Scientist: The target is the 3D domain-containing protein from Thermaceae, with this sequence: MRWMRTLALLTLAVALPLGVQASGPEVLVLKATAYTSSVRETDSTPFVTATGARTRFGIIAVSRDLLGSDLPYGSKVKIEDLGEWRTGRGKGRFDAMLKDVVFVVEDTMHKRKRQQIDVWMPDRSLALKWGVRRVRITVLQRGR

The starting minibinder is: MTEEERITNYQAILGDLLISEEPFTEKDKEKFDKIYEDWKKNPKVREYISESMMKQLEKKIYGQ

Predicted structure:
Amino acid sequence: MRWMRTLALLTLAVALPLGVQASGPEVLVLKATAYTSSVRETDSTPFVTATGARTRFGIIAVSRDLLGSDLPYGSKVKIEDLGEWRTGRGKGRFDAMLKDVVFVVEDTMHKRKRQQIDVWMPDRSLALKWGVRRVRITVLQRGR
Amino acid sequence: MTEEERITNYQAILGDLLISEEPFTEKDKEKFDKIYEDWKKNPKVREYISESMMKQLEKKIYGQ
């Protein structure tokens, strides 16, 4: 029995065994928008993600540069609300919704987006209130 | 209405209540209570909406 395994949720992954390559960054600060499942806000399949999962609160889409590096499909993350992207106002406004959720990368953003995520919201009103935020992303488990 | 649509609708209502900075109305409380009763009875709802979220919101609405 390994004590480190039983504390995996508490472990700082930085306690690497000697000889293990360093993983990618454990913490990212990114721009975050929001989206809902509608034909006008998604391509042709508003309830199905790029990985074939059904859309739900707890799913994020990521820009293709992140998908190919720090946040591949299946990555599990925590998200903290750092406030409005342009002003920094409203820091933590959404943390009540975010703090009990482990988000999973299941979707991708338009090819022109870089260093950005898109948080699936259960309705348009919430997506509009989200607006554009700065978020701290803590990687719990890297996908693939 | 499908069960998935119902759960999504619950998440939208609870989300709005969780982020609200305004005093809760009687209609807000009624919405929460209805969801909480279904949540208590329905394992599928509990799969998508955690006890921690429900307790946080209960405290926010009724905890003063």

Colleague: Every structure and outcome here is a computed prediction, with no laboratory measurement behind it.

Scientist: What does A12L do to the binder?

Colleague: Predicted affinity is far lower. Ala12, in the binder's first helix, rests against the target's Pro122 and Asp123, and with leucine there the binder has no reliable placement. The space probably cannot hold a larger side chain. The starting design remains the current lead.

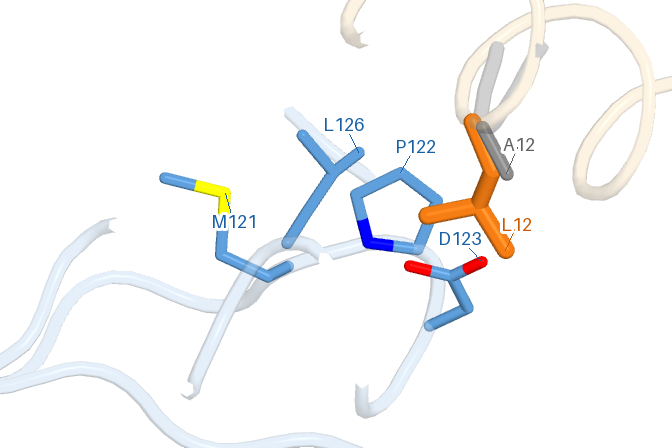
A12L is overlaid on the earlier pose, with the old side chain in gray, the new one in orange, and target Met121, Pro122, Asp123 and Leu126 in blue. Only one of the repeated predictions is pictured each time, with dashes for its possible hydrogen bonds; the discussion ignores those that don't recur across predictions.

Scientist: How about I19F, further along that helix?

Colleague: The modelled interaction gets much weaker, so Ile19 stays. It nestles against the target's Phe94, Met97 and Lys129, whereas the phenylalanine design finds no convincing fit. Both side chains are hydrophobic, which suggests that shape matters here.

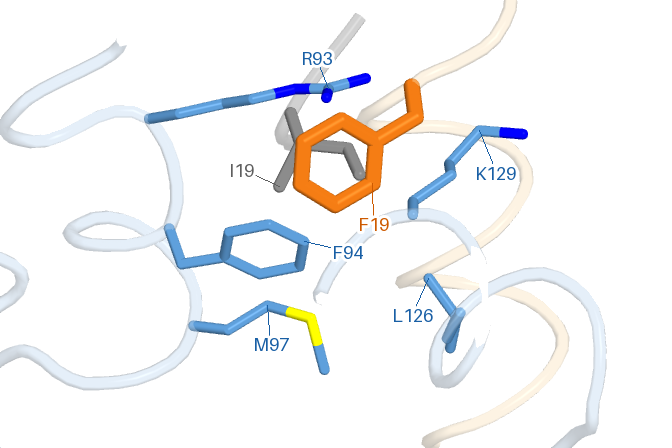
I19F is shown with target Arg93, Phe94, Met97, Leu126 and Lys129.

Scientist: And L18D together with Y48M?

Colleague: Predicted binding is sharply reduced, and neither is kept. The binder's Leu18 lies against target Ala96 and Met97, while its Tyr48, in helix 3, leans on target Arg56. The new complex is too uncertain to read. A charge on that nonpolar patch could be costly, but the two effects cannot be separated.

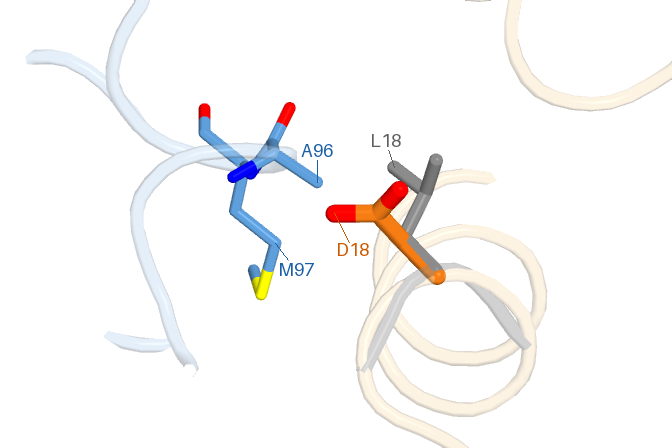
L18D is overlaid on the earlier pose beside target Ala96 and Met97.

Scientist: What happens with L18K and I19V?

Colleague: Predicted affinity is much lower, so both are dropped. No dependable pose emerges. Lysine brings a charge toward the target's Ala96 and Met97, and valine shortens the side chain that meets its Phe94. Either could spoil the hydrophobic fit.

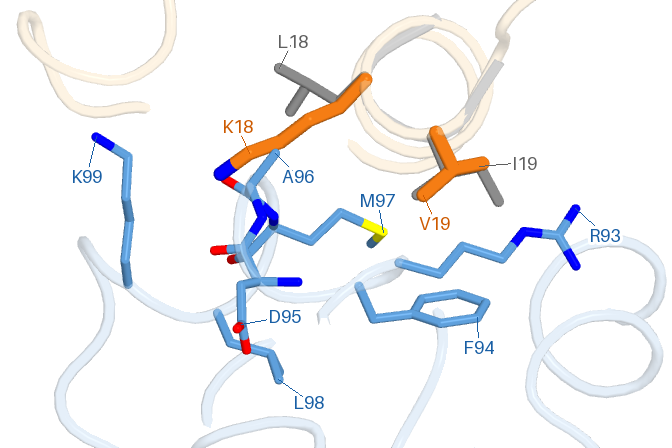
L18K and I19V are overlaid on the earlier pose along target Arg93 through Lys99.

Scientist: What about G15F with Y48E?

Colleague: Predicted binding is improved, and this design becomes the current lead. Gly15 in binder helix 1 only grazes target Met97 and Leu126, but Phe15 settles against both and reaches target Phe57 and Pro122. Binder position 48 trades its contact with target Arg56 for a salt bridge to target Arg54. Meanwhile, the binder's Asp16 and Gln56 stop packing against target Leu126 and Ala96, respectively. The ring plausibly fills an empty hydrophobic hollow, though the charge pair may share the credit.

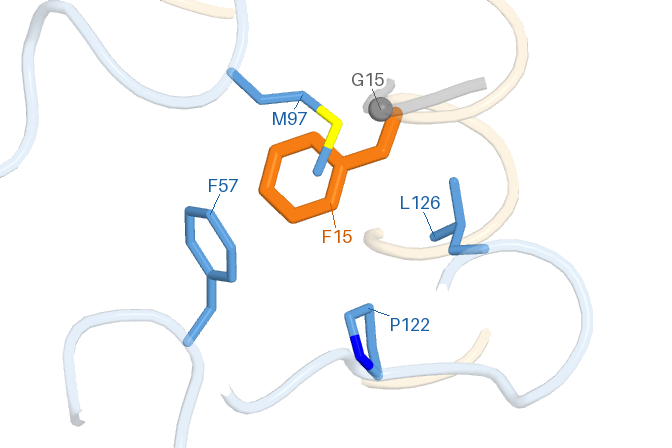
G15F is shown among target Phe57, Met97, Pro122 and Leu126.

Scientist: What does S50P do?

Colleague: Predicted binding is essentially unchanged, and the current lead keeps serine. Neither residue in this binder loop holds a lasting contact with the target. A hydrogen bond appears between binder Gln56 and target Lys99, without evident benefit.

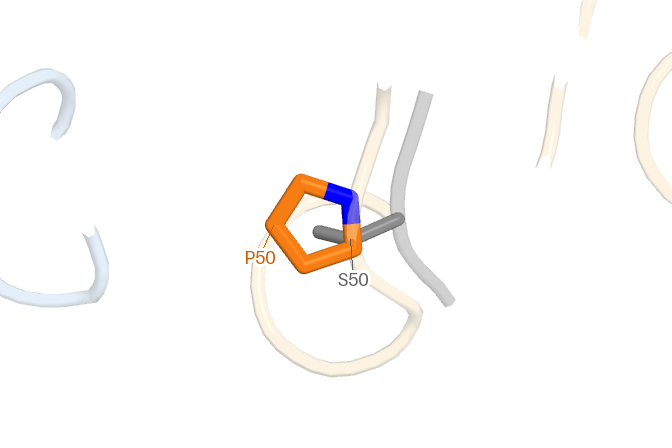
S50P is shown with no target residue near enough to draw.

Scientist: And Q11W?

Colleague: That makes the modelled interaction far weaker, so Gln11 stays. It sits in binder helix 1 against the target's Pro122, and with tryptophan the binder cannot be placed with confidence. Aromatic rings often stack well on proline, but this one may be too bulky for the site.

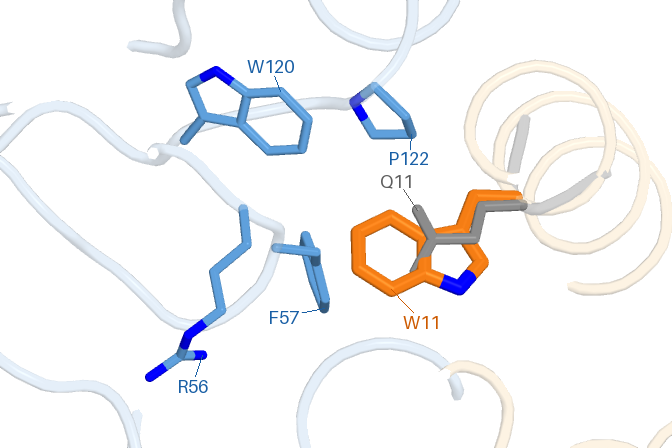
Q11W is overlaid on the earlier pose near target Arg56, Phe57, Trp120 and Pro122.

Scientist: How do T8V and L18F fare together?

Colleague: Predicted affinity is far lower, and both are set aside. In the current lead, Thr8 touches target Pro122 and Leu18 touches target Ala96 and Met97. The new design has no trustworthy arrangement. A rigid ring may fit poorly where leucine sits, though valine could also contribute.

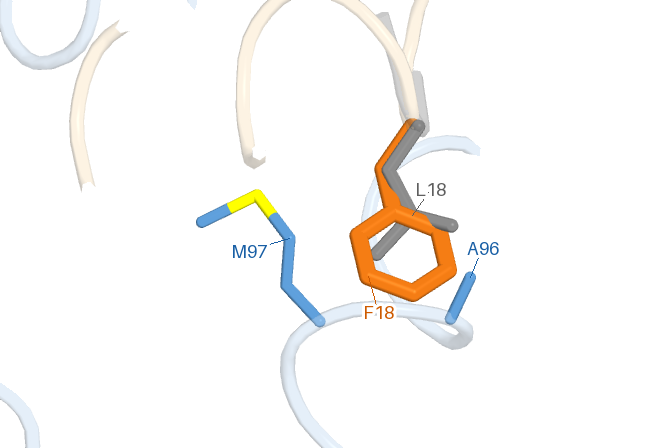
L18F is shown next to target Ala96 and Met97.

Scientist: What about E4Q and F15W?

Colleague: Predicted binding is greatly reduced, so neither carries forward. The pose becomes uncertain. Glutamine removes the charge behind binder Glu4's salt bridge with target Arg54, and tryptophan may overfill the hollow that binder Phe15 occupies. Either could account for the loss.

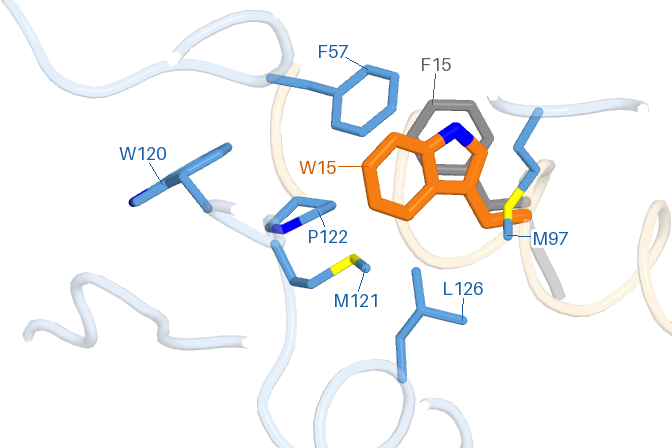
F15W is shown with target Phe57, Met97, Trp120, Met121, Pro122 and Leu126.

Scientist: And D16S with Q56K?

Colleague: The modelled interaction gets weaker, and the current lead stands. Binder Asp16 forms a salt bridge with target Lys129, while serine hydrogen-bonds to that lysine and touches target Leu126. In binder helix 4, Gln56 brushes target Ala96, Lys99 and Asp100, but lysine finds no stable partner. Repulsion from Lys99 is possible, although the binder also sits differently, which makes blame hard to assign.

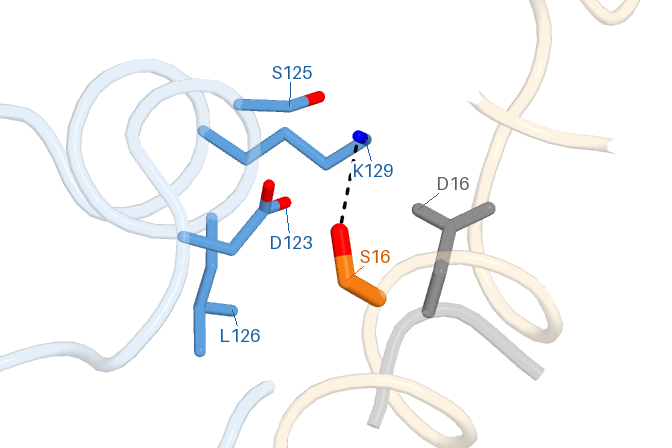
D16S is shown with target Asp123, Ser125, Leu126 and Lys129.

Scientist: What does T8E do?

Colleague: Predicted affinity is lower, so Thr8 is retained. Glutamate gives up threonine's contact with target Pro122, lies against target Trp120 and forms a salt bridge with target Arg54. Binder Glu4 now packs against that arginine, but binder Glu48 loses its bridge to it. The acidic side chains seem to compete for the same partner.

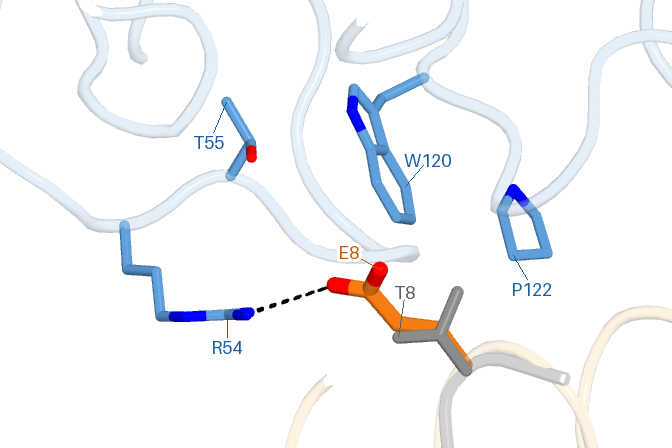
T8E is shown with target Arg54, Thr55, Trp120 and Pro122.

Scientist: And T8I at the same position?

Colleague: Predicted affinity stays about level, and the substitution is not adopted. Isoleucine meets target Pro122 just as threonine does. Both branch close to the backbone, so that shape may matter more than the hydroxyl. This also casts suspicion on L18F in the earlier pairing with T8V.

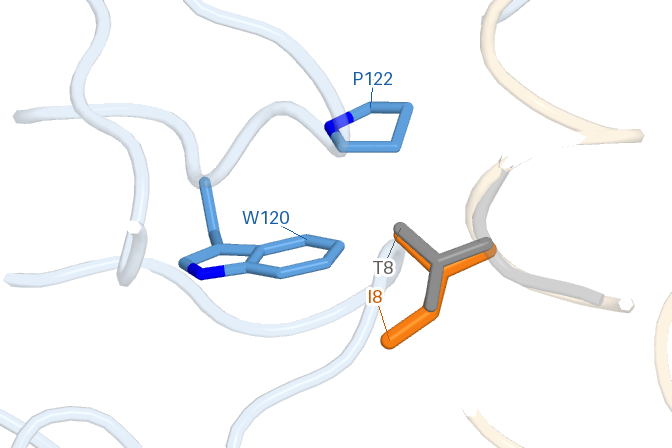
T8I is shown beside target Trp120 and Pro122.

Scientist: How does D16W fare?

Colleague: Predicted binding is strongly reduced, and Asp16 stays in the current lead. Tryptophan cannot replace the salt bridge to target Lys129, and no credible pose results. The earlier serine design lacks that charge too yet still docks, so bulk may be the larger problem.

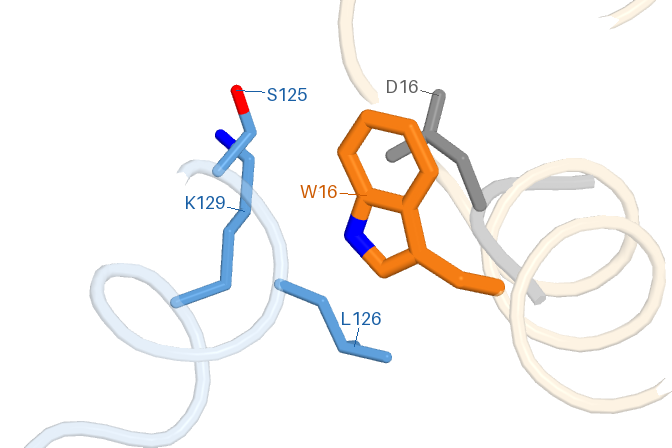
D16W is shown with target Ser125, Leu126 and Lys129.

Scientist: What about A12Q with L18E?

Colleague: The modelled interaction gets far weaker, and both are discarded. The binder has no well-defined position. Glutamine may crowd the spot where Ala12 meets target Asp123, while glutamate brings a charge to the target's nonpolar Ala96 and Met97. Both ideas fit earlier designs, but neither is isolated here.

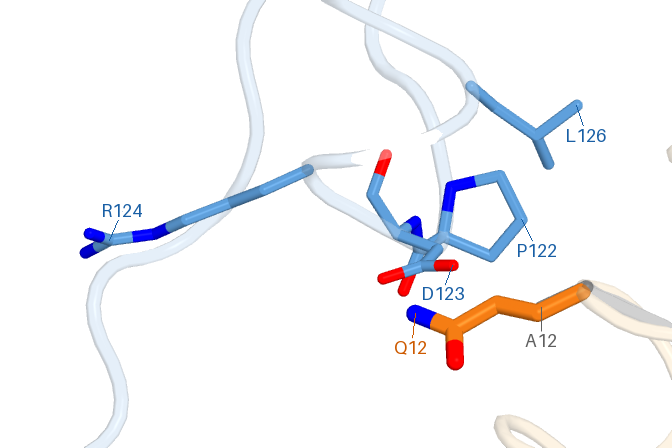
A12Q is overlaid on the earlier pose near target Pro122, Asp123, Arg124 and Leu126.

Scientist: What does Q56D do?

Colleague: Predicted affinity is higher, making this the current lead. Where glutamine only skims the surface, aspartate forms a salt bridge with target Lys99. Binder Ser52 also gains a hydrogen bond to that lysine, and binder Ile19 gains contact with target Lys129. The new charge lies near the target's Asp100, but attraction apparently outweighs repulsion. That would also fit the loss in the design containing Q56K.

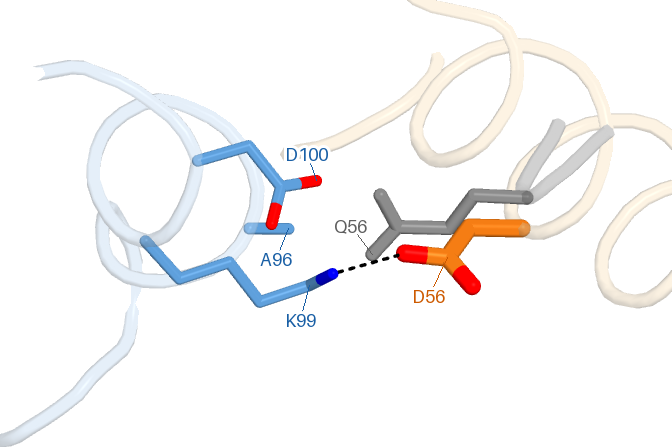
Q56D is shown with target Ala96, Lys99 and Asp100.

Scientist: And A12G with L18Q?

Colleague: Predicted binding is severely reduced, so neither is taken up. There is no reliable complex to inspect. Glycine removes the methyl group facing target Pro122 and Asp123 and tends to loosen helices. Glutamine puts a polar group where leucine covers target Ala96 and Met97. Either or both could be responsible.

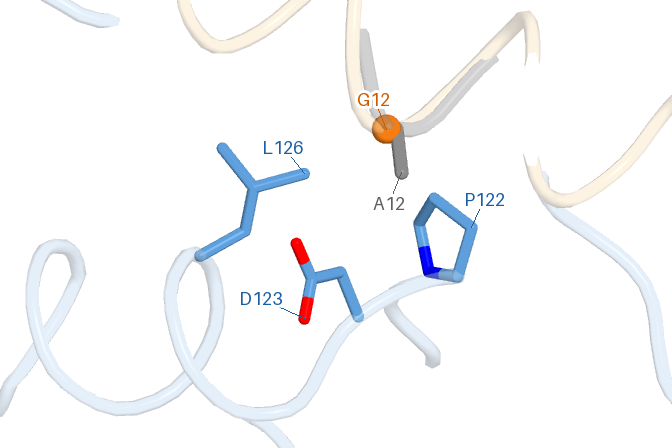
A12G is shown beside target Pro122, Asp123 and Leu126.

Scientist: What happens when D16S and S50P are combined?

Colleague: The modelled interaction gets stronger, and both join the current lead. Binder Ser16 gives up the salt bridge and only grazes target Leu126 and Lys129. Pro50 rests on target Asp100, which serine hardly reaches, and binder Met53 gains contact with target Met97. Binder Ile19 loses its contact with target Lys129, and binder Ser52 its hydrogen bond to target Lys99. Since S50P alone is neutral on an earlier lead and D16S loses when paired with Q56K, the benefit seems to depend on the combination or on the surrounding sequence.

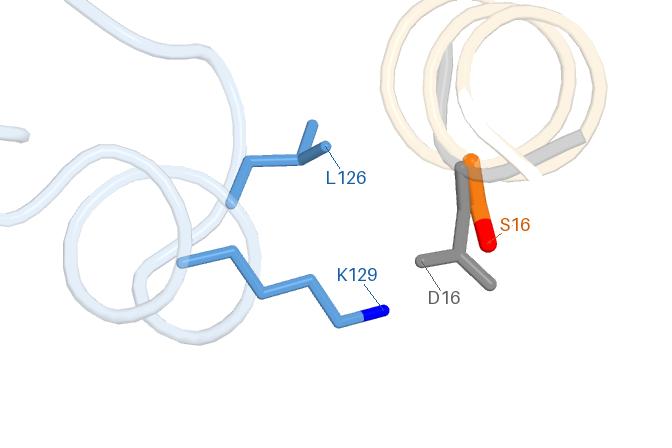
D16S is shown with target Leu126 and Lys129.

Scientist: How about N9K and M53V?

Colleague: Predicted binding is improved, and this design takes over as the current lead. Binder position 9 has no persistent target contact before or after. In helix 4, Met53's packing against target Met97 gives way to valine's faint touch on target Ala96. Binder Ile19 regains target Lys129 but loses Met97, and binder Asp56 is no longer close to target Asp100. Less repulsion might help, but the contacts do not clearly explain the gain or say which substitution supplies it.

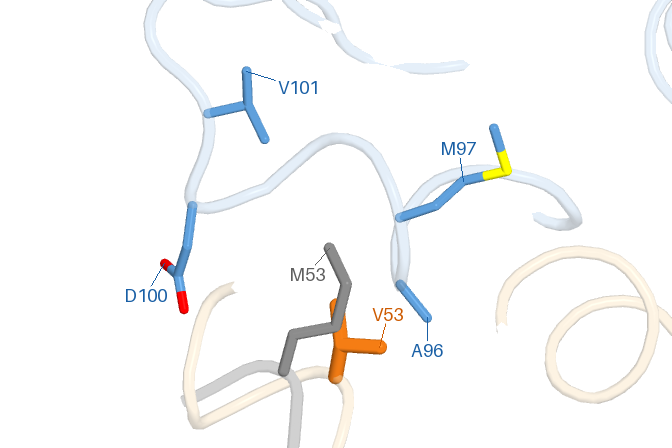
M53V is shown with target Ala96, Met97, Asp100 and Val101.

Scientist: And I19F with D56Y?

Colleague: Predicted affinity is much lower, so the current lead is unaltered. Phe19 keeps isoleucine's contacts with target Phe94, Leu126 and Lys129 and adds packing against target Arg93 and Met97, but the backbone hydrogen bond to Arg93 disappears. Tyr56 touches target Ala96 in place of the salt bridge to target Lys99, and binder Ala12 loses target Pro122. The extra packing apparently cannot make up for those losses. I19F is also harmful alone, though its share here is unknown.

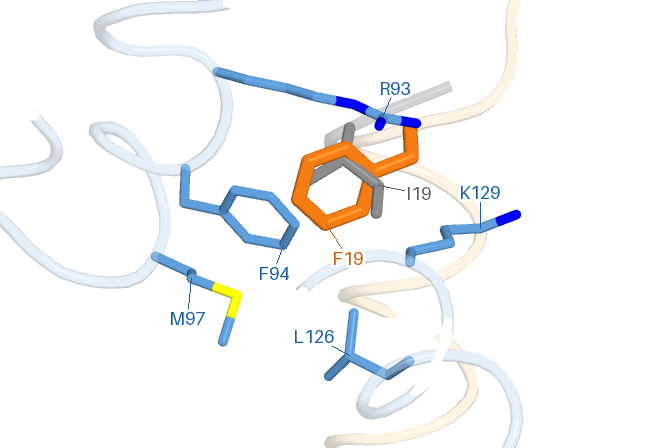
I19F is shown among target Arg93, Phe94, Met97, Leu126 and Lys129.

Scientist: Which design is best overall?

Colleague: The one carrying N9K, G15F, D16S, Y48E, S50P, M53V and Q56D. Its predicted affinity is far higher than that of the starting design, and its interface is modelled with confidence. Its sequence is: MTEEERITKYQAILFSLLISEEPFTEKDKEKFDKIYEDWKKNPKVREEIPESVMKDLEKKIYGQ

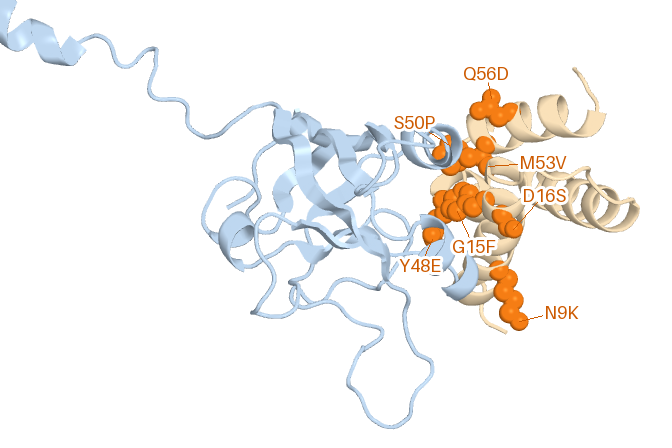
The final complex shows the target in pale blue and the binder in pale orange, with side chains that differ from the start as orange spheres.

Scientist: So what does this target want from a binder?

Colleague: The predictions favor a closely fitted, largely nonpolar face on binder helix 1. At its center, Phe15 sits among the target's Phe57, Met97, Pro122 and Leu126. Aliphatic side chains follow, with Leu18 against target Ala96 and Met97, and Ile19 against target Phe94, Leu126 and Lys129, plus a backbone hydrogen bond to target Arg93. Around target Pro122, the binder does best with a small alanine at 12, glutamine at 11, and threonine or isoleucine at 8.

At the edges, the predictions favor acidic side chains with separate basic partners: binder Glu48 with target Arg54, and binder Asp56 with target Lys99. Of these, only Asp56 is supported by a substitution made alone. The binder's Glu4 also rests on Arg54, while its Pro50 and Ser52 meet target Asp100 through packing and a hydrogen bond.

They disfavor bulky replacements at binder positions 11, 12 and 16, phenylalanine at 19, and a competing acid at 8. Tryptophan at 15 and charged, polar or aromatic residues at 18 also look risky, although that evidence comes entirely from paired substitutions.